Side-chain edits in a minibinder against ribosomal protein L30

The starting design is a 91-residue minibinder modelled with three strands and its third helix against the target, 50S ribosomal protein L30 from a Candidatus Woesearchaeota archaeon. All structures and binding effects described here are computed, and none is measured in a laboratory.

Target: MEKENKENQQTPTKDVKVKKESSKEVLLALVRIRGEIGISKEIRDTLDMLKLHKRNFCSIYKATPSVVGMVQKAKDYITWGEIDEPVLKKLIETRGQPNPKDNTRTKSFFRLNSPKKGYGRKGIKKPFSTGGALGNRGEKINDLLKRMLY

Starting design: DEYEEEYRKYLKQIKELAKKGKKPYLIVYAMMKDGYPYRMMYEVSPEEFKELFKKLKEKFKDAVLAGYEIVDEEEYLKLKKRWEKRLKEAQ

In silico complex, binder last:
């Protein structure tokens, strides 16, 4: 009891100050919405690094600081969110392309169909949060992906 | 225990197929941090599943996401044929 109380006596100055908030294991699906018109070299290079070479391409990455940085650079051209296991299964089976060098793996990107009912009512140049298509849509990325996996 | 619940769920499905005289197959979907998904398929009997599932859980212990599905032979052959077609196209 007393020993447990002392160990549970986590002073706010110790563990709260050294929180591992960036150690969150989140799998992001990224979908490219906008094409080549008006794109800067920096943004094009970022999209190429993310394997998003064309509209309707999808790629999946662990949400590391590096990936988050690239996503923020390209935010005006993509939408993203946290993909769940059922949708990942469907994505791999429906649109996955085998890696010819390793038949247990796929290529790192997916070519998707245009989404049923479009990307968003207010168009592809406005954020998802305001009724458009761009940016973080959280778990609602799974609804978008299902509409692209017909 | 989440492992034990998951194991029993899939073992039950495998046993049900085997009882009907149908060959069970296990499909594995996994994502490691490198961005290249895994997709693997195994023919599996109730007797083989315990060790196979243990090995797969160890292989994918550091996966960002790993999922499993039990299918029958008919579904397996459909999936296999589709995958072989894509492999030819990727060459």
């Amino acid at each position: 009891m007393e020993k447990e109380n002392k160990e549970n006596q986590q002073t706010p100055t110790k563990d709260v100050k050294v929180k591992k908030e960036s150690s969150k294991e989140v799998l992001l699906a990224l979908v490219r919405i906008r094409g080549e018109i008006g794109i800067s070299k920096e943004i094009r290079d970022t999209l190429d690094m993310l394997k998003l070479h064309k509209r309707n391409f999808c790629s999946i990455y662990k949400a590391t600081p590096s990936v988050v940085g690239m996503v923020q650079k390209a935010k005006d051209y993509i939408t993203w969110g946290e993909i769940d296991e059922p949708v990942l299964k469907k994505l791999i089976e429906t649109r996955g392309q085998p890696n010819p060098k390793d038949n247990t793996r796929t290529k790192s990107f997916f070519r998707l169909n245009s989404p049923k009912k479009g990307y968003g009512r207010k168009g592809i140049k406005k954020p998802f949060s305001t009724g458009g298509a761009l940016g973080n849509r959280g778990e609602k990325i799974n609804d978008l992906l299902k509409r692209m996996l017909y | 225990d989440e492992y034990e619940e998951e194991y029993r769920k899939y073992l039950k499905q495998i046993k049900e197929l085997a009882k009907k005289g149908k060959k069970p197959y296990l499909i594995v979907y996994a994502m490691m941090k490198d961005g290249y998904p895994y997709r693997m398929m195994y023919e599996v009997s109730p007797e083989e599943f315990k060790e196979l599932f243990k090995k797969l859980k160890e292989k994918f212990k550091d996966a960002v996401l790993a999922g499993y599905e039990i299918v029958d032979e008919e579904e397996y052959l459909k999936l296999k044929k589709r995958w072989e077609k894509r492999l030819k196209e990727a060459q």

Binder strand 2 pairs through its backbone with target loop residues T104 and T106. Binder Y29 and R39 reach E93 on a target helix, L65 lies against target L27, E85 and L88, and helix 3 covers the target loop around P98.

1. For the E2R, P37L mutant, we expect stronger binding than for the starting design. On strand 2, P37 contacts target I92, T106 and F110. In a shifted pose, L37 keeps the backbone bond to T106 and the F110 contact, and exchanges I92 for I60, L88 and S108. Leucine plausibly reaches further into this largely nonpolar patch. Position 2, in helix 1, has no stable target contact before or after, though neither edit is tested alone. Both are carried forward.

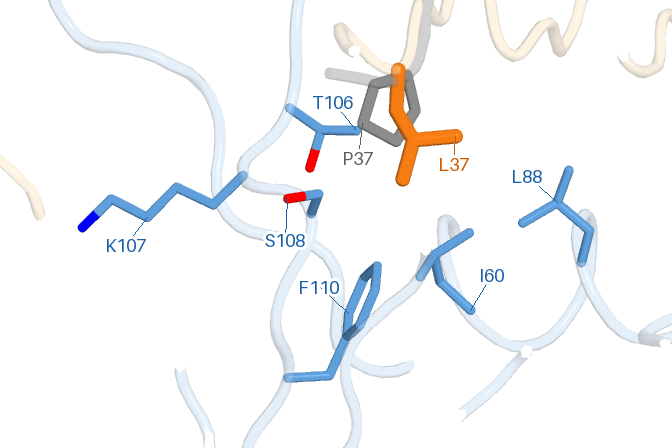
P37L near target I60, L88, T106 and F110, with the old binder laid onto the new pose, the old side chain gray, the new one orange and target residues blue. In every panel, a dashed line is a polar contact in that particular model; the discussion ignores those that don't recur across predictions.

2. With Y29L and L65I, the predicted outcome is a steep decline from the best design so far. On strand 1, L29 still meets target K89 and I92 but loses tyrosine's contact and hydrogen bond with E93. On strand 3, I65 keeps the neighbours of L65. The pose shifts, and binder L37 leaves target I60 and L88. The missing hydroxyl is a plausible cause, and neither edit is kept.

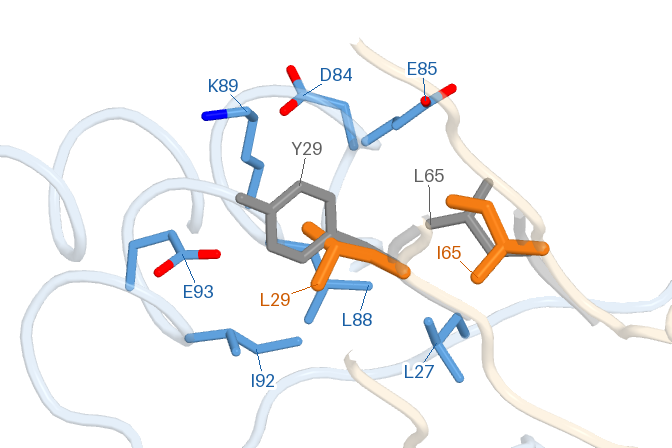
Y29L and L65I beside target L27, E85, L88, K89, I92 and E93.

3. The pair A66S and R86I is likely a major setback for binding. From helix 3, R86 hydrogen-bonds to the target backbone at I92, E93, T94 and G96, whereas I86 retains only the P98 contact. On strand 3, serine grazes target E85 just as alanine does. The pose shifts, and the short, branched isoleucine may cover this helix end poorly, although A66S could contribute. Both edits are dropped.

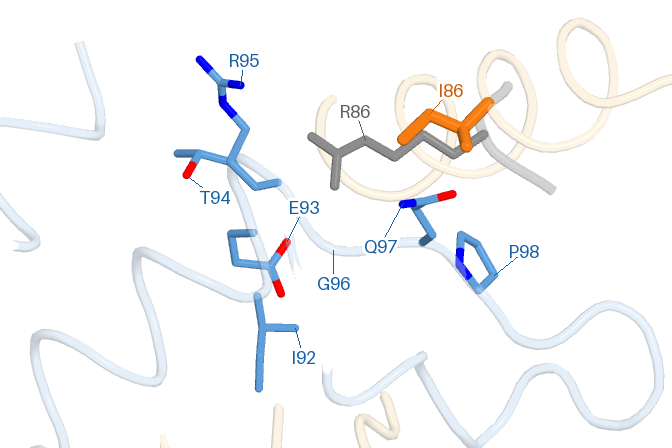
R86I beside the target stretch from I92 to P98.

4. With Y29M and L87M, predicted binding goes down sharply. Like leucine, M29 contacts target K89 and I92 but not E93. On helix 3, M87 stays on target P98 and trades P100 for N103, and the pose shifts. Both nonpolar replacements of Y29 thus accompany large losses, suggesting that its ring and hydroxyl matter. The mutant is set aside.

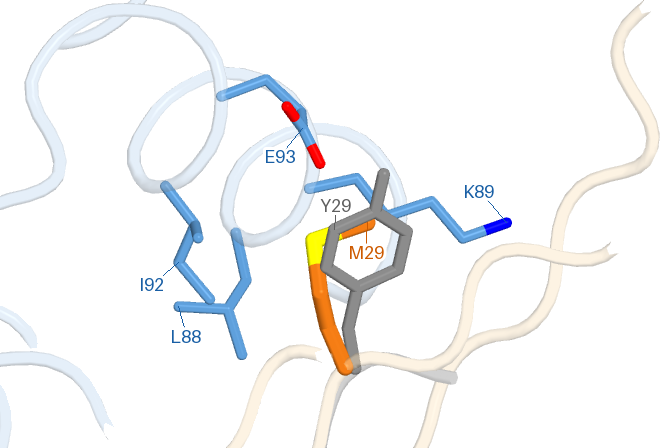
Y29M beside target L88, K89, I92 and E93.

5. The E5R, L65W, L79R mutant behaves in the model as an improved binder. W65 keeps leucine's contacts with target L27, E85 and L88, extends to K89 and I92, and hydrogen-bonds to E85. The indole offers both a broad nonpolar face and an NH donor, which suits this mixed surface. On helix 3, L79 only brushes target E93, while R79 forms a salt bridge with it. Position 5, in helix 1, makes no lasting contact either way. As the pose shifts, binder L37 moves from target I60 and L88 to I92, and binder G35 gains a backbone hydrogen bond to S108. The gain belongs to the edits as a group, and this becomes the best design so far.

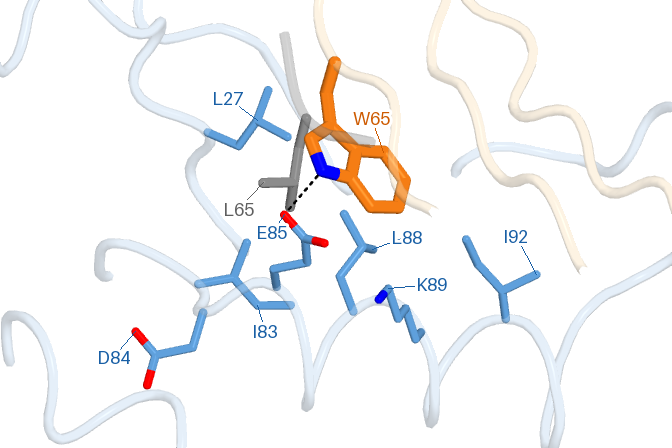
L65W beside target L27, E85, L88, K89 and I92.

6. Introduced into the best design so far, E48A, G67D and R86L roughly preserve predicted binding. L86 gives up arginine's hydrogen bonds to the target backbone but lies against T94, G96 and P98, so nonpolar contact may substitute for them. On strand 3, where glycine hardly meets the target, D67 forms a salt bridge with K89 but sits near the like-charged E85. Position 48, in helix 2, has no stable contact. Opposing effects could be cancelling, and the edits are not adopted.

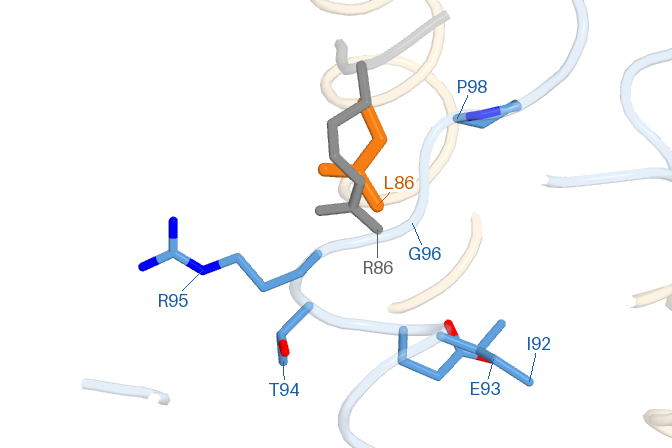
R86L beside target E93, T94, G96 and P98.

7. For G67D with Y68F, we expect weaker binding than for the best design so far. D67 again sits between attraction to target K89 and repulsion from E85. Next to it, F68 only skims K89, without the backbone hydrogen bond made by Y68. That bond is also absent in mutant 6, which holds level, so its loss does not fully explain the decline. Neither edit is retained.

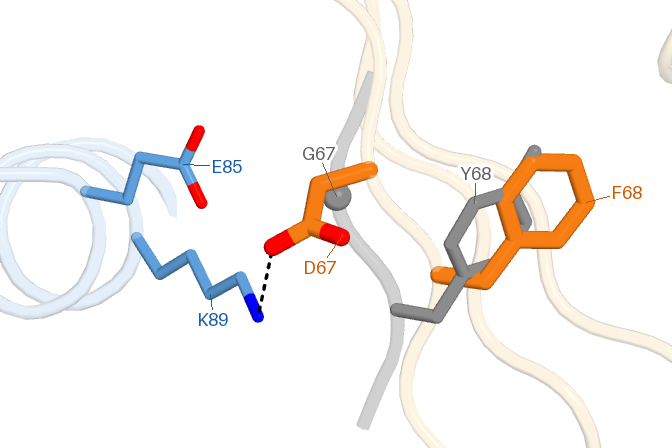
G67D and Y68F beside target E85 and K89.

8. With Y36E, L37K and E69V, the predicted outcome is a severe decline. No reliable pose emerges, so the new contacts are unknown. Beforehand, Y36 rests on target R105, L37 sits among I92, S108 and F110, and E69 on strand 3 lightly touches K89. A charged lysine in the largely nonpolar site of L37 is a reasonable suspect, but the other edits cannot be excluded. All are discarded.

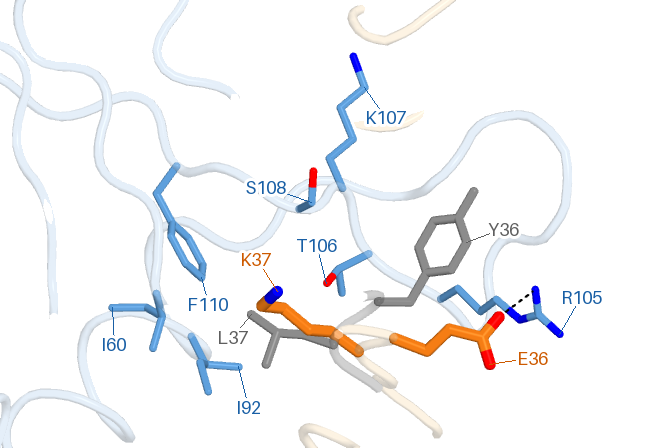
Y36E and L37K with target I60, I92, R105, T106 and F110.

9. The combination K9Y, Y68F and R86L is likely a wash for binding. Here F68 keeps the backbone bond to target K89, so that bond does not need the tyrosine hydroxyl. L86 lies along target T94, R95, G96 and P98, while binder R82 gains a hydrogen bond to the T94 backbone. Position 9, in helix 1, forms no stable contact. Leucine again appears tolerable at 86, in contrast to the isoleucine of mutant 3, though the accompanying edits differ. The best design so far is unchanged.

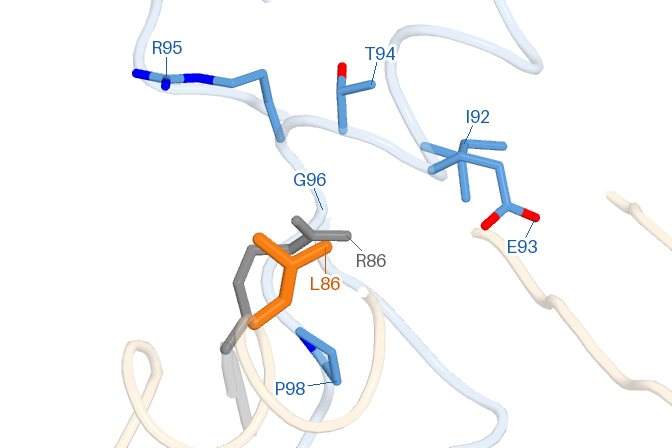
R86L beside target T94, R95, G96 and P98.

10. With W65I and R82K, predicted binding goes down. I65 still reaches target L27, E85 and L88 but loses K89, I92 and the hydrogen bond to E85. Binder L37 returns from I92 to I60 and L88. Position 82, on helix 3, is marginal to the interface as either arginine or lysine, which points to removal of the indole as the likelier cause. The edits are not kept.

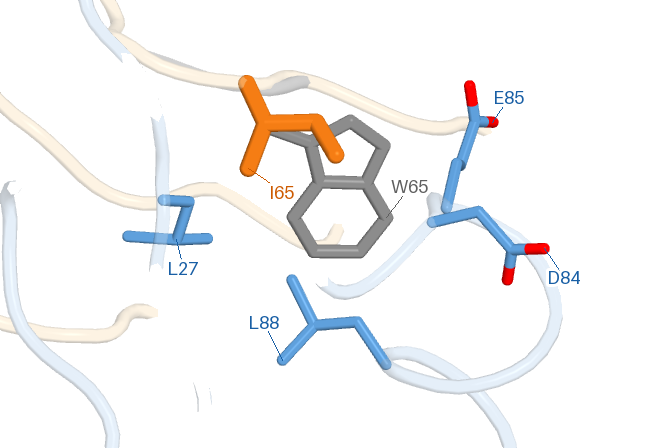
W65I near target L27, E85 and L88, with the old binder laid onto the new pose.

11. The M31Y, R39N, Y68Q mutant is modelled as a badly compromised binder. On strand 1, Y31 keeps methionine's contact with target I60 and adds L27 and a hydrogen bond to the I60 backbone. Q68 retains the backbone bond to K89. N39 still pairs with T104 but, being short and neutral, loses the salt bridge to E93, and binder Y29 also lets go of E93. A new bridge from binder R82 to E93 apparently does not compensate. None of the edits is carried forward.

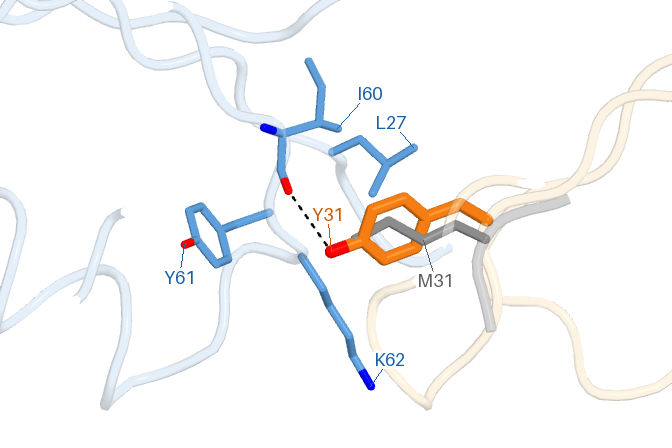
M31Y beside target L27, I60, Y61 and K62.

12. Built into the best design so far, V64I and W65L are predicted to loosen binding. On strand 3, I64 adds target L27 to valine's contacts with E25 and K62. L65, like isoleucine, falls short of K89 and I92 and cannot hydrogen-bond to E85. This reversion leaves R79 in place and still declines, supporting a contribution from tryptophan, though V64I is not separated from it. Both are dropped.

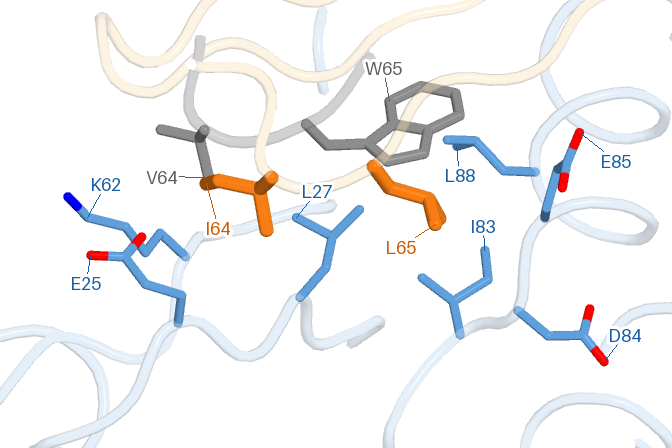
V64I and W65L beside target E25, L27, K62, E85 and L88.

13. For I27M with L37F, we expect binding on par with the best design so far. F37 preserves leucine's contacts and backbone bond and adds target I60, suggesting room for a larger nonpolar group. Binder position 27, on strand 1, remains at the fringe of target E93. Elsewhere the R79 salt bridge and the G35 hydrogen bond disappear, perhaps offsetting any gain. The edits are not adopted.

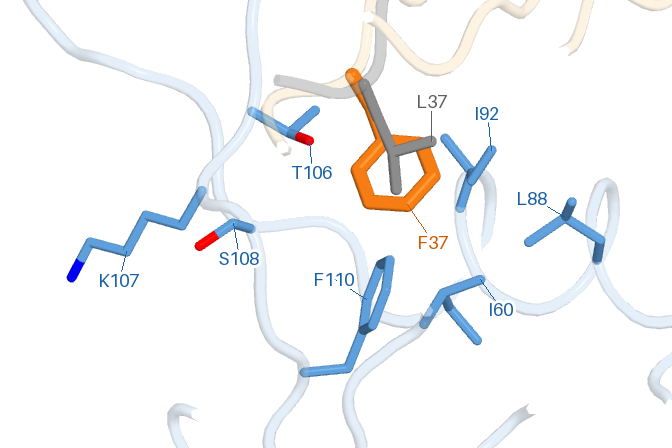
L37F beside target I60, I92, T106, S108 and F110.

14. With R39T and R79H, the predicted outcome is a large decline. T39 scarcely reaches target I92 and T104, losing both the salt bridge to E93 and the backbone pairing with T104. H79 hydrogen-bonds to E93 in place of a salt bridge. Binder Y29 loses E93, and M40 loses T104. As in mutant 11, shortening R39 accompanies a wider loss of grip on E93, which probably underlies the result. The mutant is set aside.

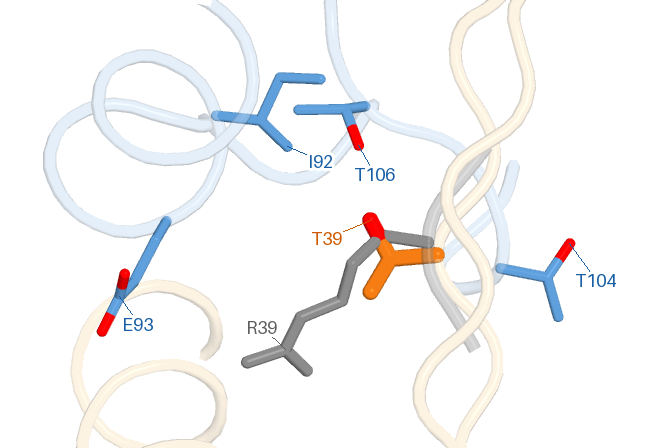
R39T beside target I92, E93, T104 and T106.

15. The pair M40E and K85R likely makes little difference to binding. On strand 2, E40 lies against target T104 as methionine does, suggesting that this position tolerates a charge. Binder position 85, on helix 3, has no stable contact with either side chain. Neither edit is kept.

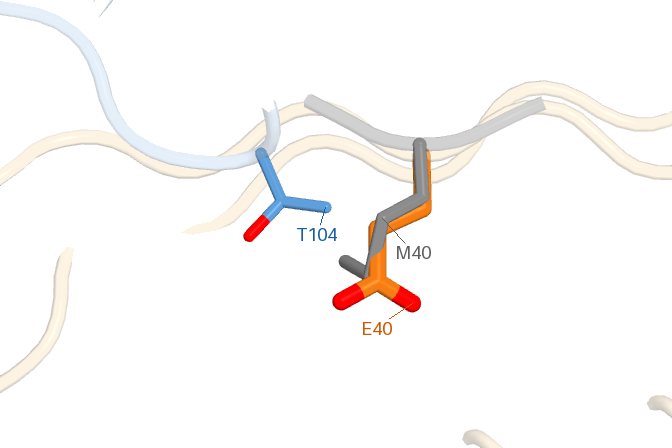
M40E beside target T104.

The best design overall is mutant 5, which carries E2R, E5R, P37L, L65W and L79R. It has a confidently modelled interface and is predicted to bind far better than the starting design.

Final design: DRYEREYRKYLKQIKELAKKGKKPYLIVYAMMKDGYLYRMMYEVSPEEFKELFKKLKEKFKDAVWAGYEIVDEEEYLKRKKRWEKRLKEAQ

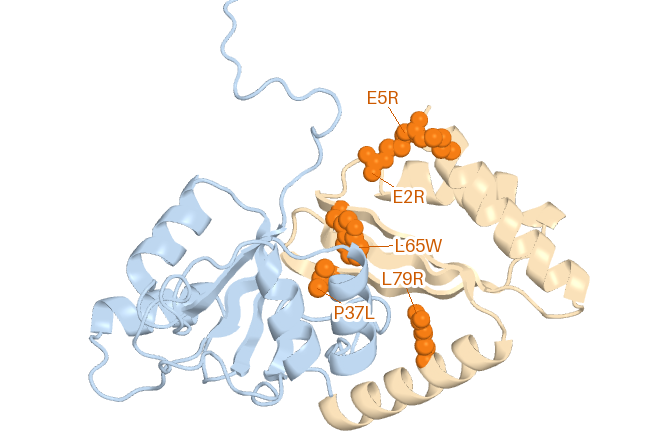
The final complex, with the target pale blue, the binder pale orange and side chains that differ from the start as orange spheres.

The predictions favor a binder that pairs strand 2 with target T104 and T106 and places a sizeable nonpolar side chain, leucine or phenylalanine, at position 37 near target I92 and F110. At binder position 65 they favor tryptophan, which spans the target surface from L27 to I92 and donates a hydrogen bond to E85. Target E93 appears best served by binder Y29 and R39, with R79 as a more dispensable partner. On helix 3, W83 and L87 cover the target's P98 loop, and position 86 accepts arginine or leucine.

Because edits come in groups, the cautions are inferences. The predictions argue against aliphatic replacements for Y29, short side chains at 39, smaller ones at 65, lysine at 37 and isoleucine at 86. Aspartate at 67, close to target E85, brings no predicted benefit despite its salt bridge to K89.